Nanobody designs against ATP synthase subunit s: what each side-chain change did

The target is human ATP synthase subunit s, a mitochondrial protein associated with the enzyme that makes most of the cell's ATP; the chain shown may be only one domain of it.

Target sequence: MMLFGKISQQLCGLKKLPWSRDSRYFWGWLNAVFNKVDHDRIRDVGPDRAASEWLLRCGAMVRYHGQQRWQKDYNHLPTGPLDKYKIQAIDATDSCIMSIGFDHMEGLQYVEKIRLCKCHYIEDGCLERLSQLENLQKSMLEMEIISCGNVTDKGIIALHHFRNLKYLFLSDLPGVKEKEKIVQAFKTSLPSLELKLDLK

The binder is a nanobody, a single antibody domain of 117 residues that reaches its target mainly through three loops, CDR1, CDR2 and CDR3. Its residues are numbered sequentially along the chain shown, not by an antibody scheme.

Starting nanobody: QVQLQESGGGLVQPGGSLRLSCAASGSSVSDYVIGWYRQAPGKQRELVAAILTTGEPLYADSVKGRFTISRDNAKNTVYLQMNSLKPEDTAVYYCTAGDEDTLRLYWGQGTQVTVSS

In silico complex, binder last:
């Protein structure tokens, strides 16, 4: 049995639960600890391994450059030379990642693809934080944001800082109200971007 | 249903140490995530440490490196070893048990820790 699997799955659903305020705080605190960056760990194993550990314990998956296979199992993360495994893609579907965990992204040099799907803790501040990371501004090529109910027009507009972004898919985002303004903003800032909207 | 009783609080000088105990009855302590809260006068309560059912310890940044949580299944007890105590550690400390399946919490009565010169 996975060390983090059961608790991580329970934490991902926290905002939907009709519990007492004390219960929400206790389990929310555990989620915050799962997300917090450990700078000593980053120093010891490098930014890509530390971020992989964070993402997987929060229920996300990573894929490394040169590999087709997704890493989903925390206990099967590669044991070879740590500088060899560079994160190319992140699929955070149904994960409990939240804003304080995004400090893990600061040292990642090669991330090209991020999918955020049904990420209940993701909000505009998370996207604004990501968009300000110079490494990601250079490396990001594709992004998908699907069914993230706390994302609004403001967070989406921040993504224009990803100056090499080639593809952006936006679907089921009830907080996005003015999609025409979003289209016009990206036509101006990223004229070669393929923007796909599935918003109702 | 699990019942929790804290002990080990007291008065200690800055830089000193105390060990708090959280004795469980009615259920095995290893079936729960055990957390330690504290509440200082005039402040909101805060969770400072927890130990998972697997035995993995978790800490708030404010106590990391100074506090150690551990579990003794034979005595059905969780401990909080508090070292290098500071006046800001003064609080009532509460033990709580979280059930991973129902997400319900069970609470102890609290034990006072006072750190003063």

The site lies near the start of the target chain. One helix offers Phe4, Lys6 and Ile7, with Leu3 in the loop just before it. A second helical stretch carries Asp22, Ser23, Tyr25, Phe26, Trp27, Trp29 and Val33, with Lys36 in the loop beyond. It is a greasy, strongly aromatic surface with a few charges around it. The starting nanobody meets it with CDR2 against the target's Leu3, Phe4, Trp29 and Val33, and with CDR3 against Lys6, Ile7, Trp19, Asp22, Ser23, Phe26 and Trp27. Binder framework residues add to this: Tyr37 and Leu47 pack against the aromatic helix, and Asp61 forms a salt bridge with target Lys36.

All structures and outcomes here were computed, and none was measured. Each design below altered the running best, meaning the best-ranked design up to that point.

1. The first design carried one replacement in CDR3, Asp101 to Lys, and the prediction ranked it about level with the starting nanobody, which remained the running best. Asp101 had formed a salt bridge with target Lys6. Lysine carries the opposite charge and cannot make that pairing; in the model it only grazed target Gln10. Losing the salt bridge would be expected to cost something, yet no clear cost appeared, and the contacts do not explain why.

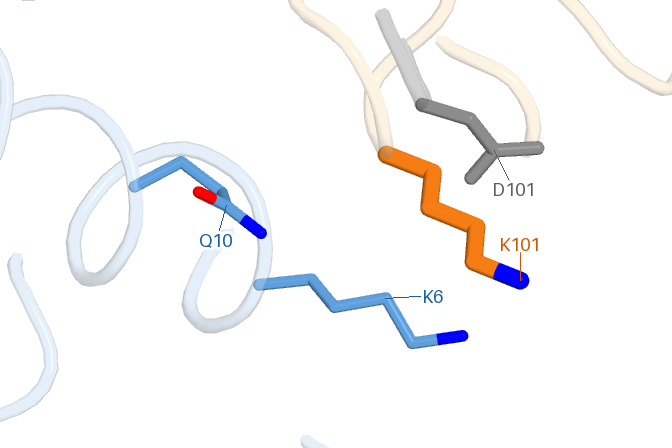
Close-up of Asp101 to Lys, with the old side chain in gray, the new one in orange and target residues Lys6 and Gln10 in blue. These views use one predicted model apiece and draw its polar contacts as dashes; the discussion ignores those that don't recur across predictions.

2. Next came two CDR3 replacements together, Gly98 to Leu and Asp101 to Glu. This design came out behind the starting nanobody, which stayed the running best. Gly98 had made only slight contact with target Phe26 and Trp27, while Asp101 held its salt bridge with Lys6. The model did not settle on a reliable placement for the new complex, so its contacts cannot be read. Glutamate keeps the negative charge, so the added bulk at 98 may be the greater problem, but the pair was not separated.

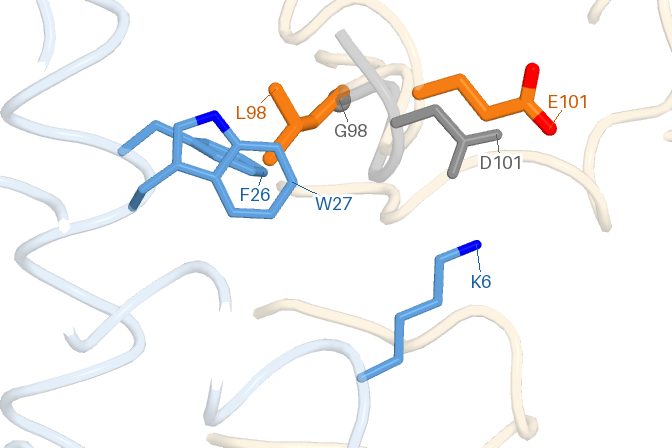
Close-up of Gly98 to Leu and Asp101 to Glu, the variant laid onto the earlier design's pose, with target residues Lys6, Phe26 and Trp27.

3. In the third design, Leu105 of CDR3 became Tyr, and the prediction placed it behind the running best, still the starting nanobody. Leu105 had packed against target Asp22, Ser23 and Phe26. With tyrosine there, the binder no longer had a dependable predicted position on the target. Tyrosine is larger than leucine and carries a polar hydroxyl, so it probably suits this spot less well.

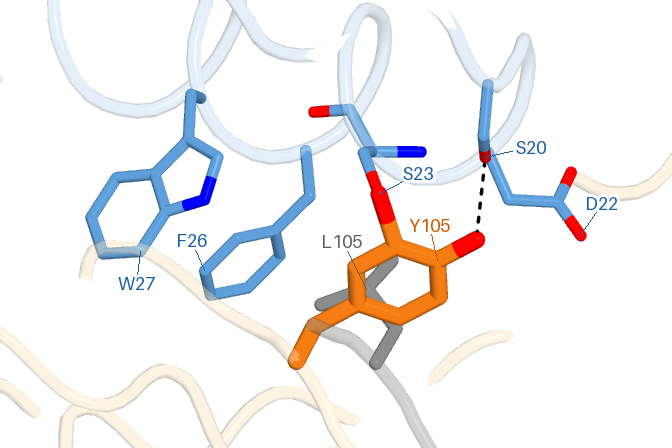
Close-up of Leu105 to Tyr, with target residues Ser20, Asp22, Ser23, Phe26 and Trp27.

4. The fourth design paired Leu52 to Phe in CDR2 with Leu103 to Tyr in CDR3. It too fell behind in the prediction, and the starting nanobody was kept. Leu52 had made light contact with target Ile7 and Leu30. Leu103 had done more, packing against Trp19 and Trp27 while its backbone hydrogen-bonded to Ser23 and Trp27. No trustworthy arrangement emerged for the altered complex. Both new side chains are bulkier, which may be hard to accommodate, but the result cannot be assigned to either one.

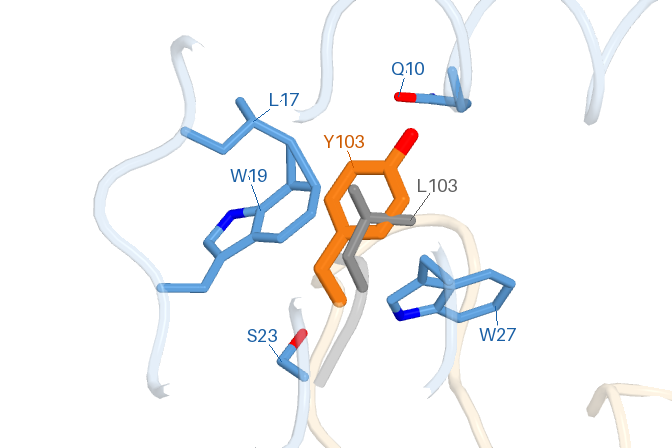
Close-up of Leu103 to Tyr, the variant laid onto the earlier design's pose, with target residues Gln10, Leu17, Trp19, Ser23 and Trp27.

5. A single CDR2 replacement followed, Ala50 to Thr, and it ranked behind the unchanged running best. Ala50 is a small residue resting against target Trp29. Threonine is only modestly larger, but it brings a hydroxyl group to an aromatic surface, and the model lost its firm placement of the complex. The likeliest reading is that this position has little room for extra size or polarity.

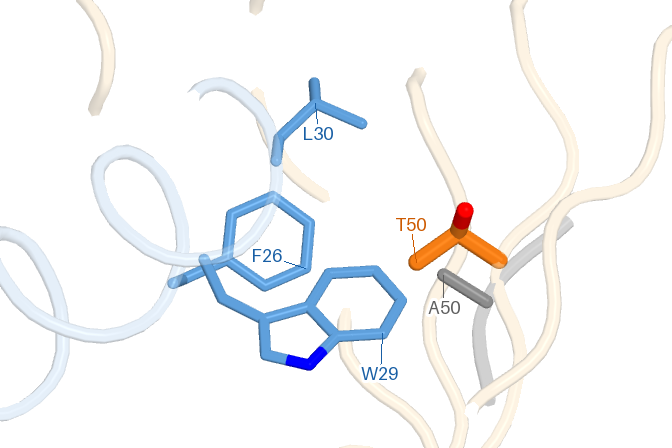
Close-up of Ala50 to Thr, with target residues Phe26, Trp29 and Leu30.

6. The sixth design returned to CDR3 position 105, this time with Leu105 to Arg. It came out behind, leaving the starting nanobody in place. As before, the leucine being replaced had packed against target Asp22, Ser23 and Phe26. Arginine could in principle have been drawn to the negative charge of Asp22, yet the complex had no reliable predicted placement. A long, charged side chain probably gives up more of leucine's greasy packing than it regains.

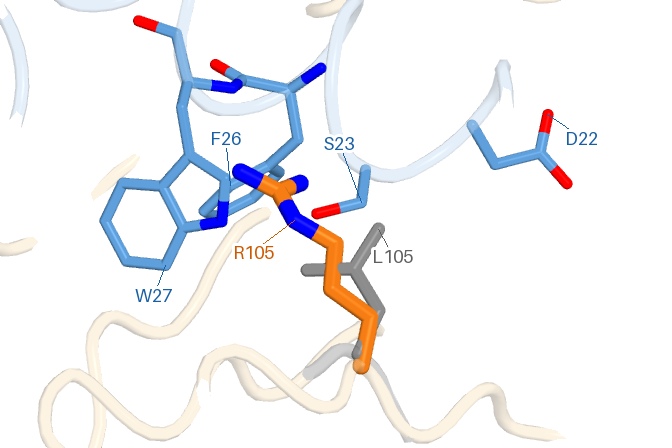
Close-up of Leu105 to Arg, the variant laid onto the earlier design's pose, with target residues Asp22, Ser23, Phe26 and Trp27.

7. Two replacements came together in the seventh design, Thr54 to Phe in CDR2 and Leu103 to Gly in CDR3. The prediction put it ahead, and it became the new running best. Thr54 had packed on target Leu3; Phe54 reached both Leu3 and Phe4. Gly103 gave up the side-chain packing on Trp19 and Trp27 but kept the backbone hydrogen bonds to Ser23 and Trp27. Nearby, binder Glu100 now packed on Lys6 rather than Ile7. The larger aromatic surface at 54 is a plausible source of the gain, although the two changes were never tested apart.

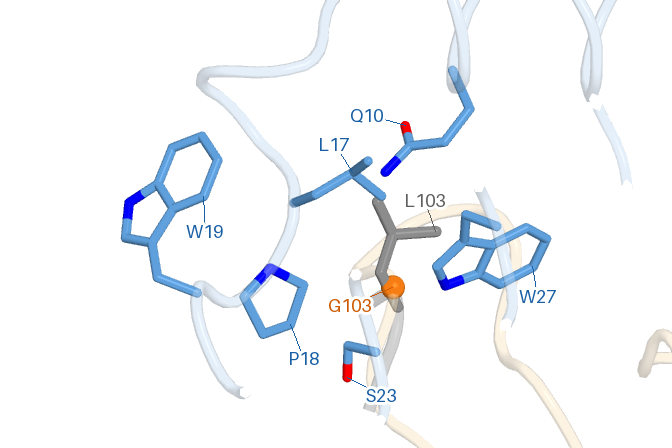
Close-up of Leu103 to Gly, with target residues Gln10, Leu17, Pro18, Trp19, Ser23 and Trp27.

8. The eighth design put two large aromatics into CDR3, Asp101 to Trp and Gly103 to Phe. It fell far behind the running best from design 7, which was retained. The replaced residues had supplied the salt bridge to target Lys6 and the backbone hydrogen bonds to Ser23 and Trp27. Neither contact could be traced afterwards, because the predicted complex was unreliable. So much added bulk in one short stretch of loop may simply not fit, though the share of each replacement is unknown.

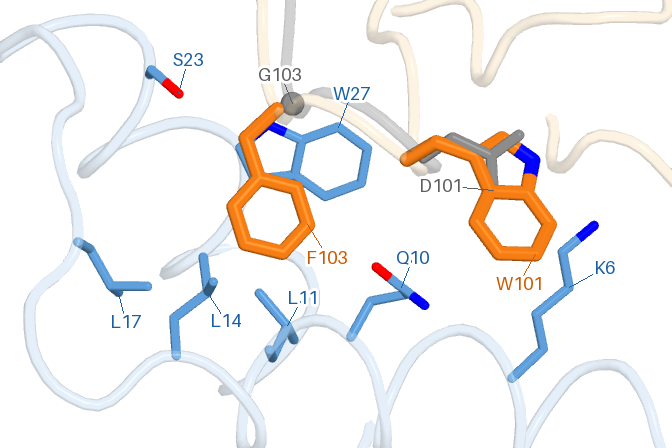
Close-up of Asp101 to Trp and Gly103 to Phe, with target residues Lys6, Gln10, Leu11, Leu14, Leu17, Ser23 and Trp27.

9. With Glu100 to Val as its only replacement, the ninth design came out ahead in the prediction and became the running best. Glu100, in CDR3, had packed on target Lys6 and Trp27, and its side chain had hydrogen-bonded to the backbone of Ile7. Valine kept the packing and lost the hydrogen bond. In CDR2, Leu52 gained contact with Ile7 and Leu30, and Leu58 gained Leu30. An uncharged, greasy side chain probably suits the surroundings of Ile7 and Trp27 better than a carboxylate does.

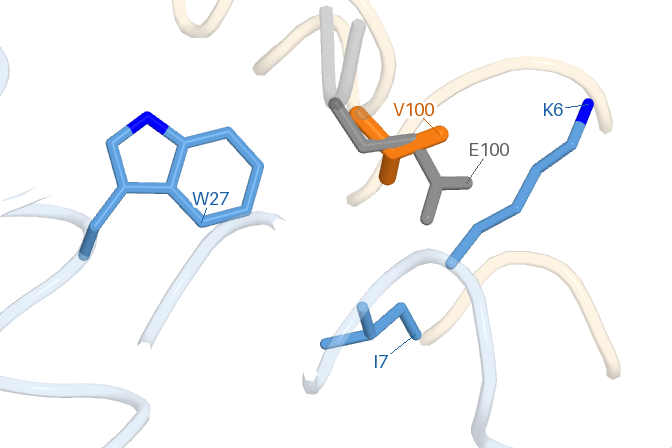
Close-up of Glu100 to Val, with target residues Lys6, Ile7 and Trp27.

10. The tenth design changed only CDR2, Phe54 to Ser, and it landed far behind the running best, design 9. Phe54 had packed on target Leu3 and Phe4. Serine kept just the contact with Leu3. Binder Glu56 moved onto Phe4, while Leu58 lost its contact with Leu30. As the only change made, it ties the large predicted loss to position 54, most likely because serine is small and polar where a broad aromatic ring had been.

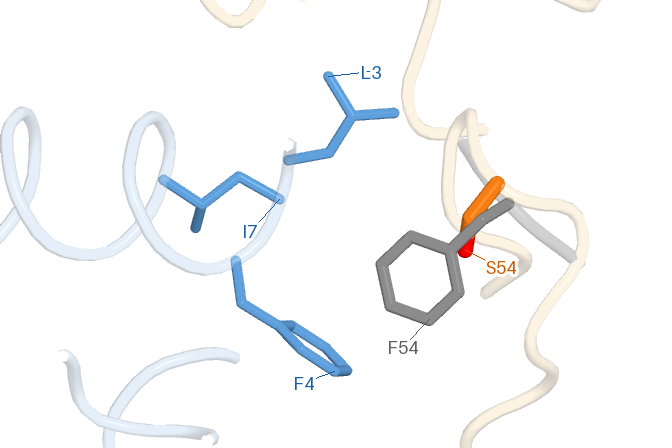
Close-up of Phe54 to Ser, with target residues Leu3, Phe4 and Ile7.

11. Phe54 to Ser appeared again in the eleventh design, now joined by Val100 to Glu, which restored the earlier CDR3 residue. The result was again far behind, and design 9 stayed in front. Ser54 held no steady contact with the target. Glu100 was well occupied, packing on Lys6, Ile7 and Trp27, with its backbone hydrogen-bonded to Gln10, but Leu52 and Leu58 both lost Leu30. Since the serine alone had already proved very costly in the prediction, this design says little more about position 100.

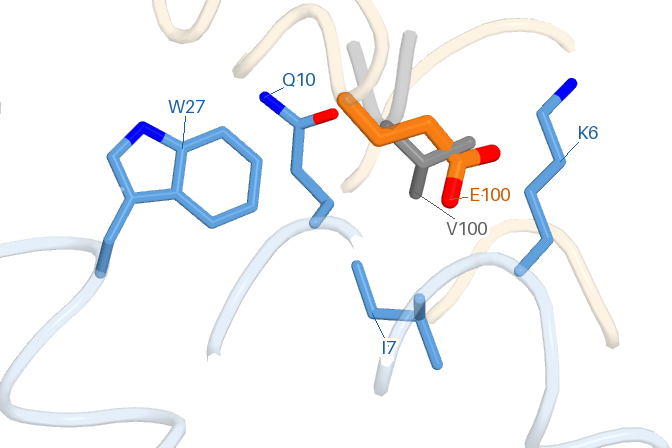
Close-up of Val100 to Glu, with target residues Lys6, Ile7, Gln10 and Trp27.

12. Gly103 to Leu and Leu105 to Arg made up the twelfth design, both in CDR3. It ranked far behind, and the running best did not change. The first replacement brought back the starting residue at 103, and the second repeated the arginine of design 6. The backbone hydrogen bonds at 103 and the packing of Leu105 on target Asp22, Ser23 and Phe26 could not be followed into the new model, which had no dependable placement. Arginine had already ranked behind by itself in the starting nanobody, so it may account for part of the loss; how much leucine at 103 added is unclear.

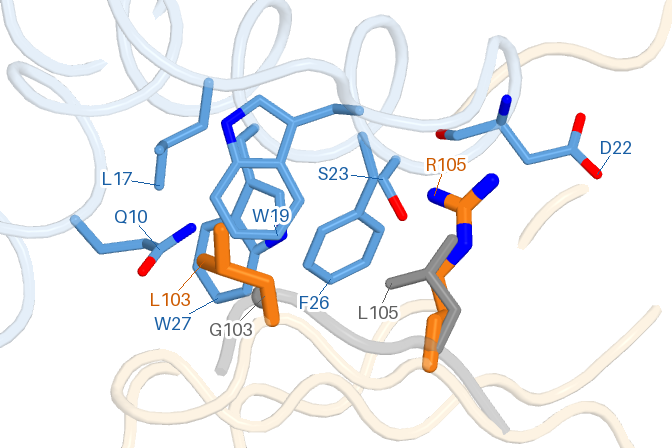
Close-up of Gly103 to Leu and Leu105 to Arg, the variant laid onto the earlier design's pose, with target residues Gln10, Leu17, Trp19, Asp22, Ser23, Phe26 and Trp27.

13. The thirteenth design moved to positions with little direct contact, replacing Gly35 with Arg in CDR1 and Tyr59 with Asn in CDR2. It dropped far behind design 9. Gly35 had just brushed target Phe26, and Tyr59 had done the same with Trp29. No reliable complex was predicted with the new pair. Arginine is a very large, charged substitute for a residue with no side chain, which may well be the main difficulty, but the asparagine cannot be ruled out.

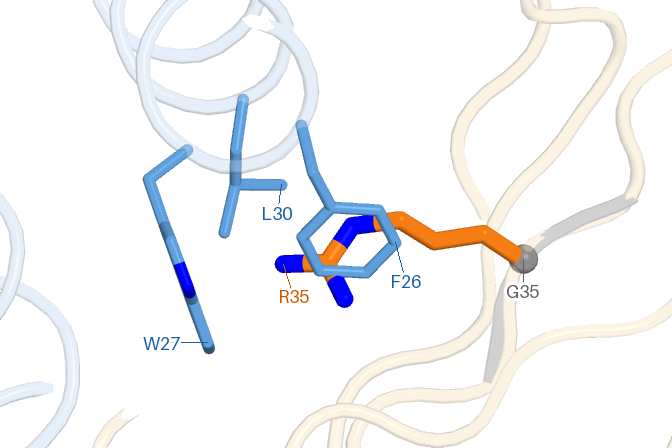
Close-up of Gly35 to Arg, the variant laid onto the earlier design's pose, with target residues Phe26, Trp27 and Leu30.

14. In the fourteenth design, Phe54 became Met in CDR2 and Gly98 became Val in CDR3. The prediction put it behind, so design 9 was kept. Here the binder sat differently on the target. Met54 had no lasting contact where Phe54 had packed on Leu3 and Phe4, and Val98 lay against Phe34, whereas Gly98 had only skimmed Phe26 and Trp27. Methionine is greasy but not aromatic, and that may not be enough at 54; with the whole binder shifted, neither replacement can be judged separately.

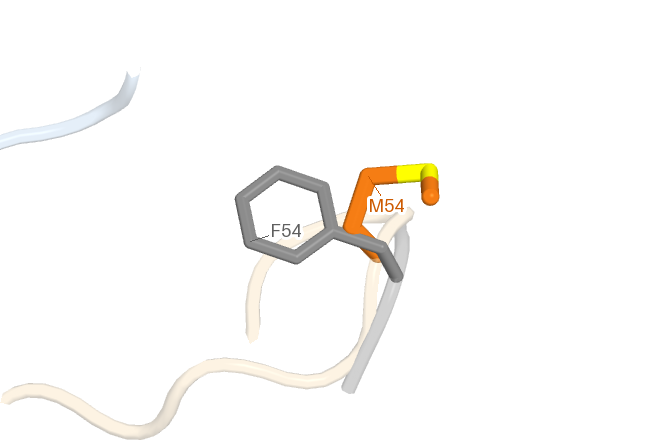
Close-up of Phe54 to Met, the old binder laid onto the new pose, with no target residue close enough to be drawn.

15. The fifteenth design made two small polar changes in CDR3, Gly98 to Asn and Gly103 to Ser, and came out far behind the running best. Gly98 had made only faint contact with target Phe26 and Trp27, and Gly103 had contributed its backbone hydrogen bonds to Ser23 and Trp27. The model gave no reliable placement for the new complex. Both positions had been glycine, so even modest side chains may disturb the loop, though the contacts cannot show which one mattered.

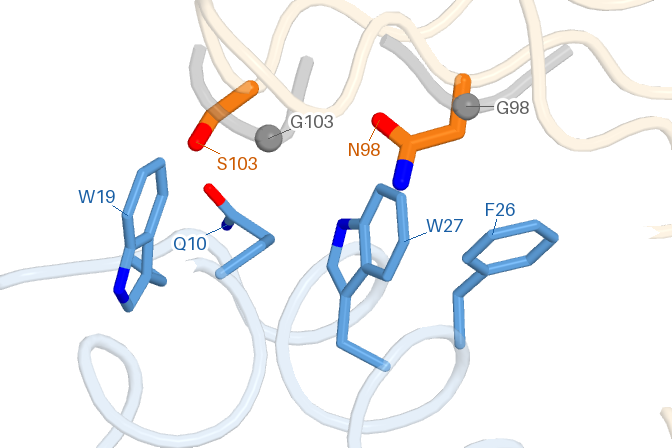
Close-up of Gly98 to Asn and Gly103 to Ser, the variant laid onto the earlier design's pose, with target residues Gln10, Trp19, Phe26 and Trp27.

16. Phe54 to Leu and Leu105 to Phe formed the sixteenth design, one replacement in CDR2 and one in CDR3. It finished far behind in the prediction, and design 9 remained the running best. Phe54 had covered target Leu3 and Phe4, and Leu105 had covered Asp22, Ser23 and Phe26. Both new residues are greasy, yet no dependable complex resulted. Greasiness alone therefore seems insufficient, and the size and shape of the side chains probably matter too; the two effects remain entangled.

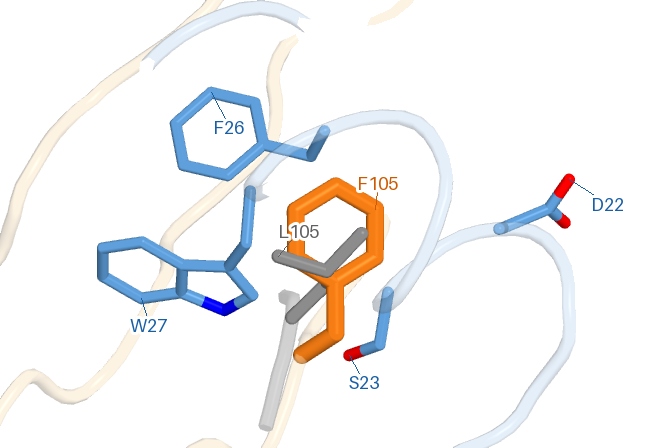
Close-up of Leu105 to Phe, with target residues Asp22, Ser23, Phe26 and Trp27.

17. The seventeenth design combined Ala50 to Asn in CDR2 with Asp101 to Thr in CDR3, and it ranked behind the running best. Asn50 still packed on target Trp29, as Ala50 had. Thr101 lost the salt bridge with Lys6 and only touched Gln10 in passing, and Leu58 lost its contact with Leu30. Asparagine's polar side chain may be a poor match for Trp29, but the missing salt bridge could also have contributed.

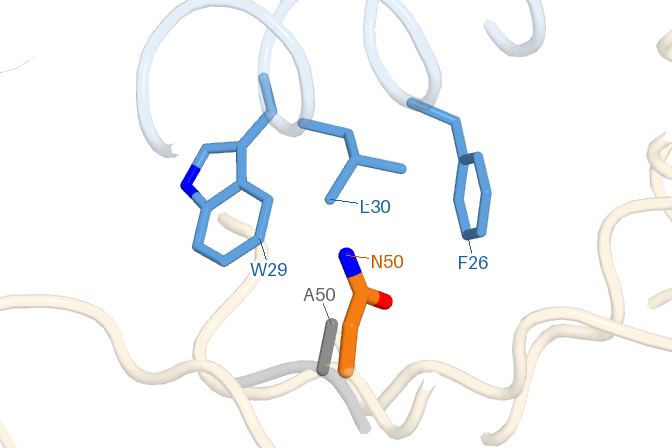
Close-up of Ala50 to Asn, with target residues Phe26, Trp29 and Leu30.

18. The eighteenth design made two replacements in CDR2, Glu56 to Tyr and Leu58 to Phe. It came out ahead in the prediction and took over as the running best. Glu56 had barely met target Phe4, whereas Tyr56 packed on it. Phe58 kept Leu58's contacts with Trp29, Val33 and Phe34 but not the one with Leu30. Around them, Leu52 gained Phe4, and Val100 exchanged Trp27 for Ile7. More aromatic surface against a greasy patch is a reasonable explanation, with the credit shared because the two were tested only together.

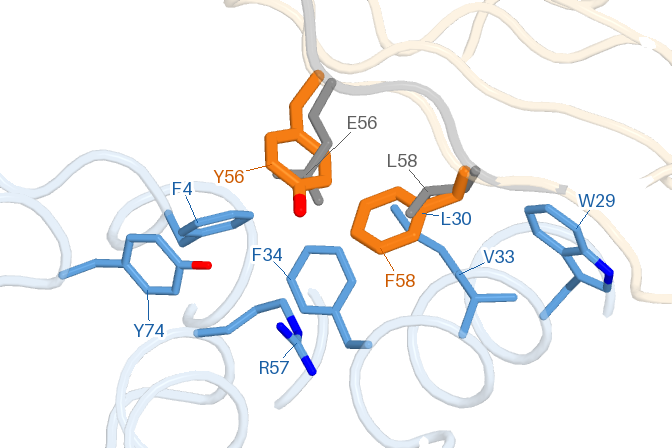
Close-up of Glu56 to Tyr and Leu58 to Phe, with target residues Phe4, Trp29, Leu30, Val33, Phe34, Arg57 and Tyr74.

Design 18 was the overall best, and the prediction ranked it far ahead of the starting nanobody. It differs from the start at five positions: Phe54, Tyr56 and Phe58 in CDR2, and Val100 and Gly103 in CDR3. The model places it on the target with confidence.

Final nanobody: QVQLQESGGGLVQPGGSLRLSCAASGSSVSDYVIGWYRQAPGKQRELVAAILTFGYPFYADSVKGRFTISRDNAKNTVYLQMNSLKPEDTAVYYCTAGDVDTGRLYWGQGTQVTVSS

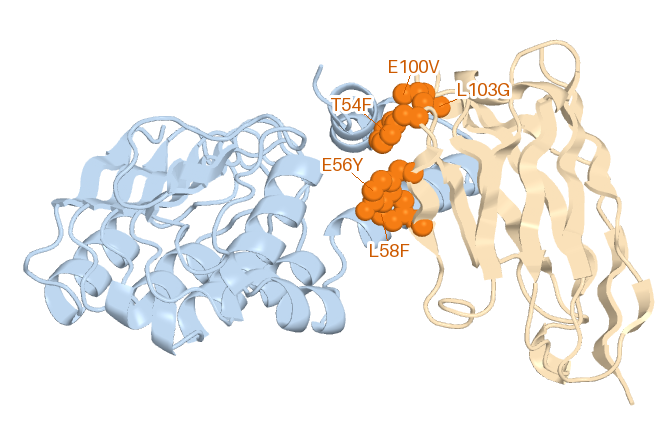
The whole final complex, with the target in pale blue, the binder in pale orange and the side chains that differ from the start as orange spheres.

Taken together, the predictions favor a binder that covers this target's exposed greasy and aromatic residues with matching side chains, mostly from CDR2. Position 54 is the clearest case. Phenylalanine there packs on target Leu3, Phe4 and Ile7 in the final model, and serine alone was predicted to be far worse. Methionine and leucine also ranked behind, but each came with a second change. Tyrosine at 56 and phenylalanine at 58 are favored as a pair, against Phe4 on one side and Trp29, Val33 and Phe34 on the other. Alanine is the best choice seen at 50, beside Trp29: threonine alone ranked behind, as did asparagine in company.

In CDR3, the predictions favor leucine at 105, against Asp22, Ser23 and Phe26. Tyrosine and arginine each ranked behind on their own, and phenylalanine did so alongside another change. Valine at 100 was preferred to glutamate when tested singly. Glycine at 103 belongs to the best design and holds backbone hydrogen bonds to Ser23 and Trp27, but every test there included a second replacement, so its own value is uncertain. The same caution applies to glycine at 98, where leucine, valine and asparagine all appeared in designs that ranked behind.

Charge looks secondary. The salt bridge from Asp101 to target Lys6 persists in the final model, yet lysine at 101 ranked about level in the starting nanobody, so that bridge may not be essential. Asp61 keeps its salt bridge with Lys36, and Tyr37 and Leu47 keep their packing on the aromatic helix, but none of the three was varied, so their importance is inferred from contacts alone. What the predictions advise against is a small polar residue at 54, added size or polarity at 50, and anything bulkier than leucine at 105. Large or charged side chains in place of the glycines at 35, 98 and 103 also look risky, though no test isolated them.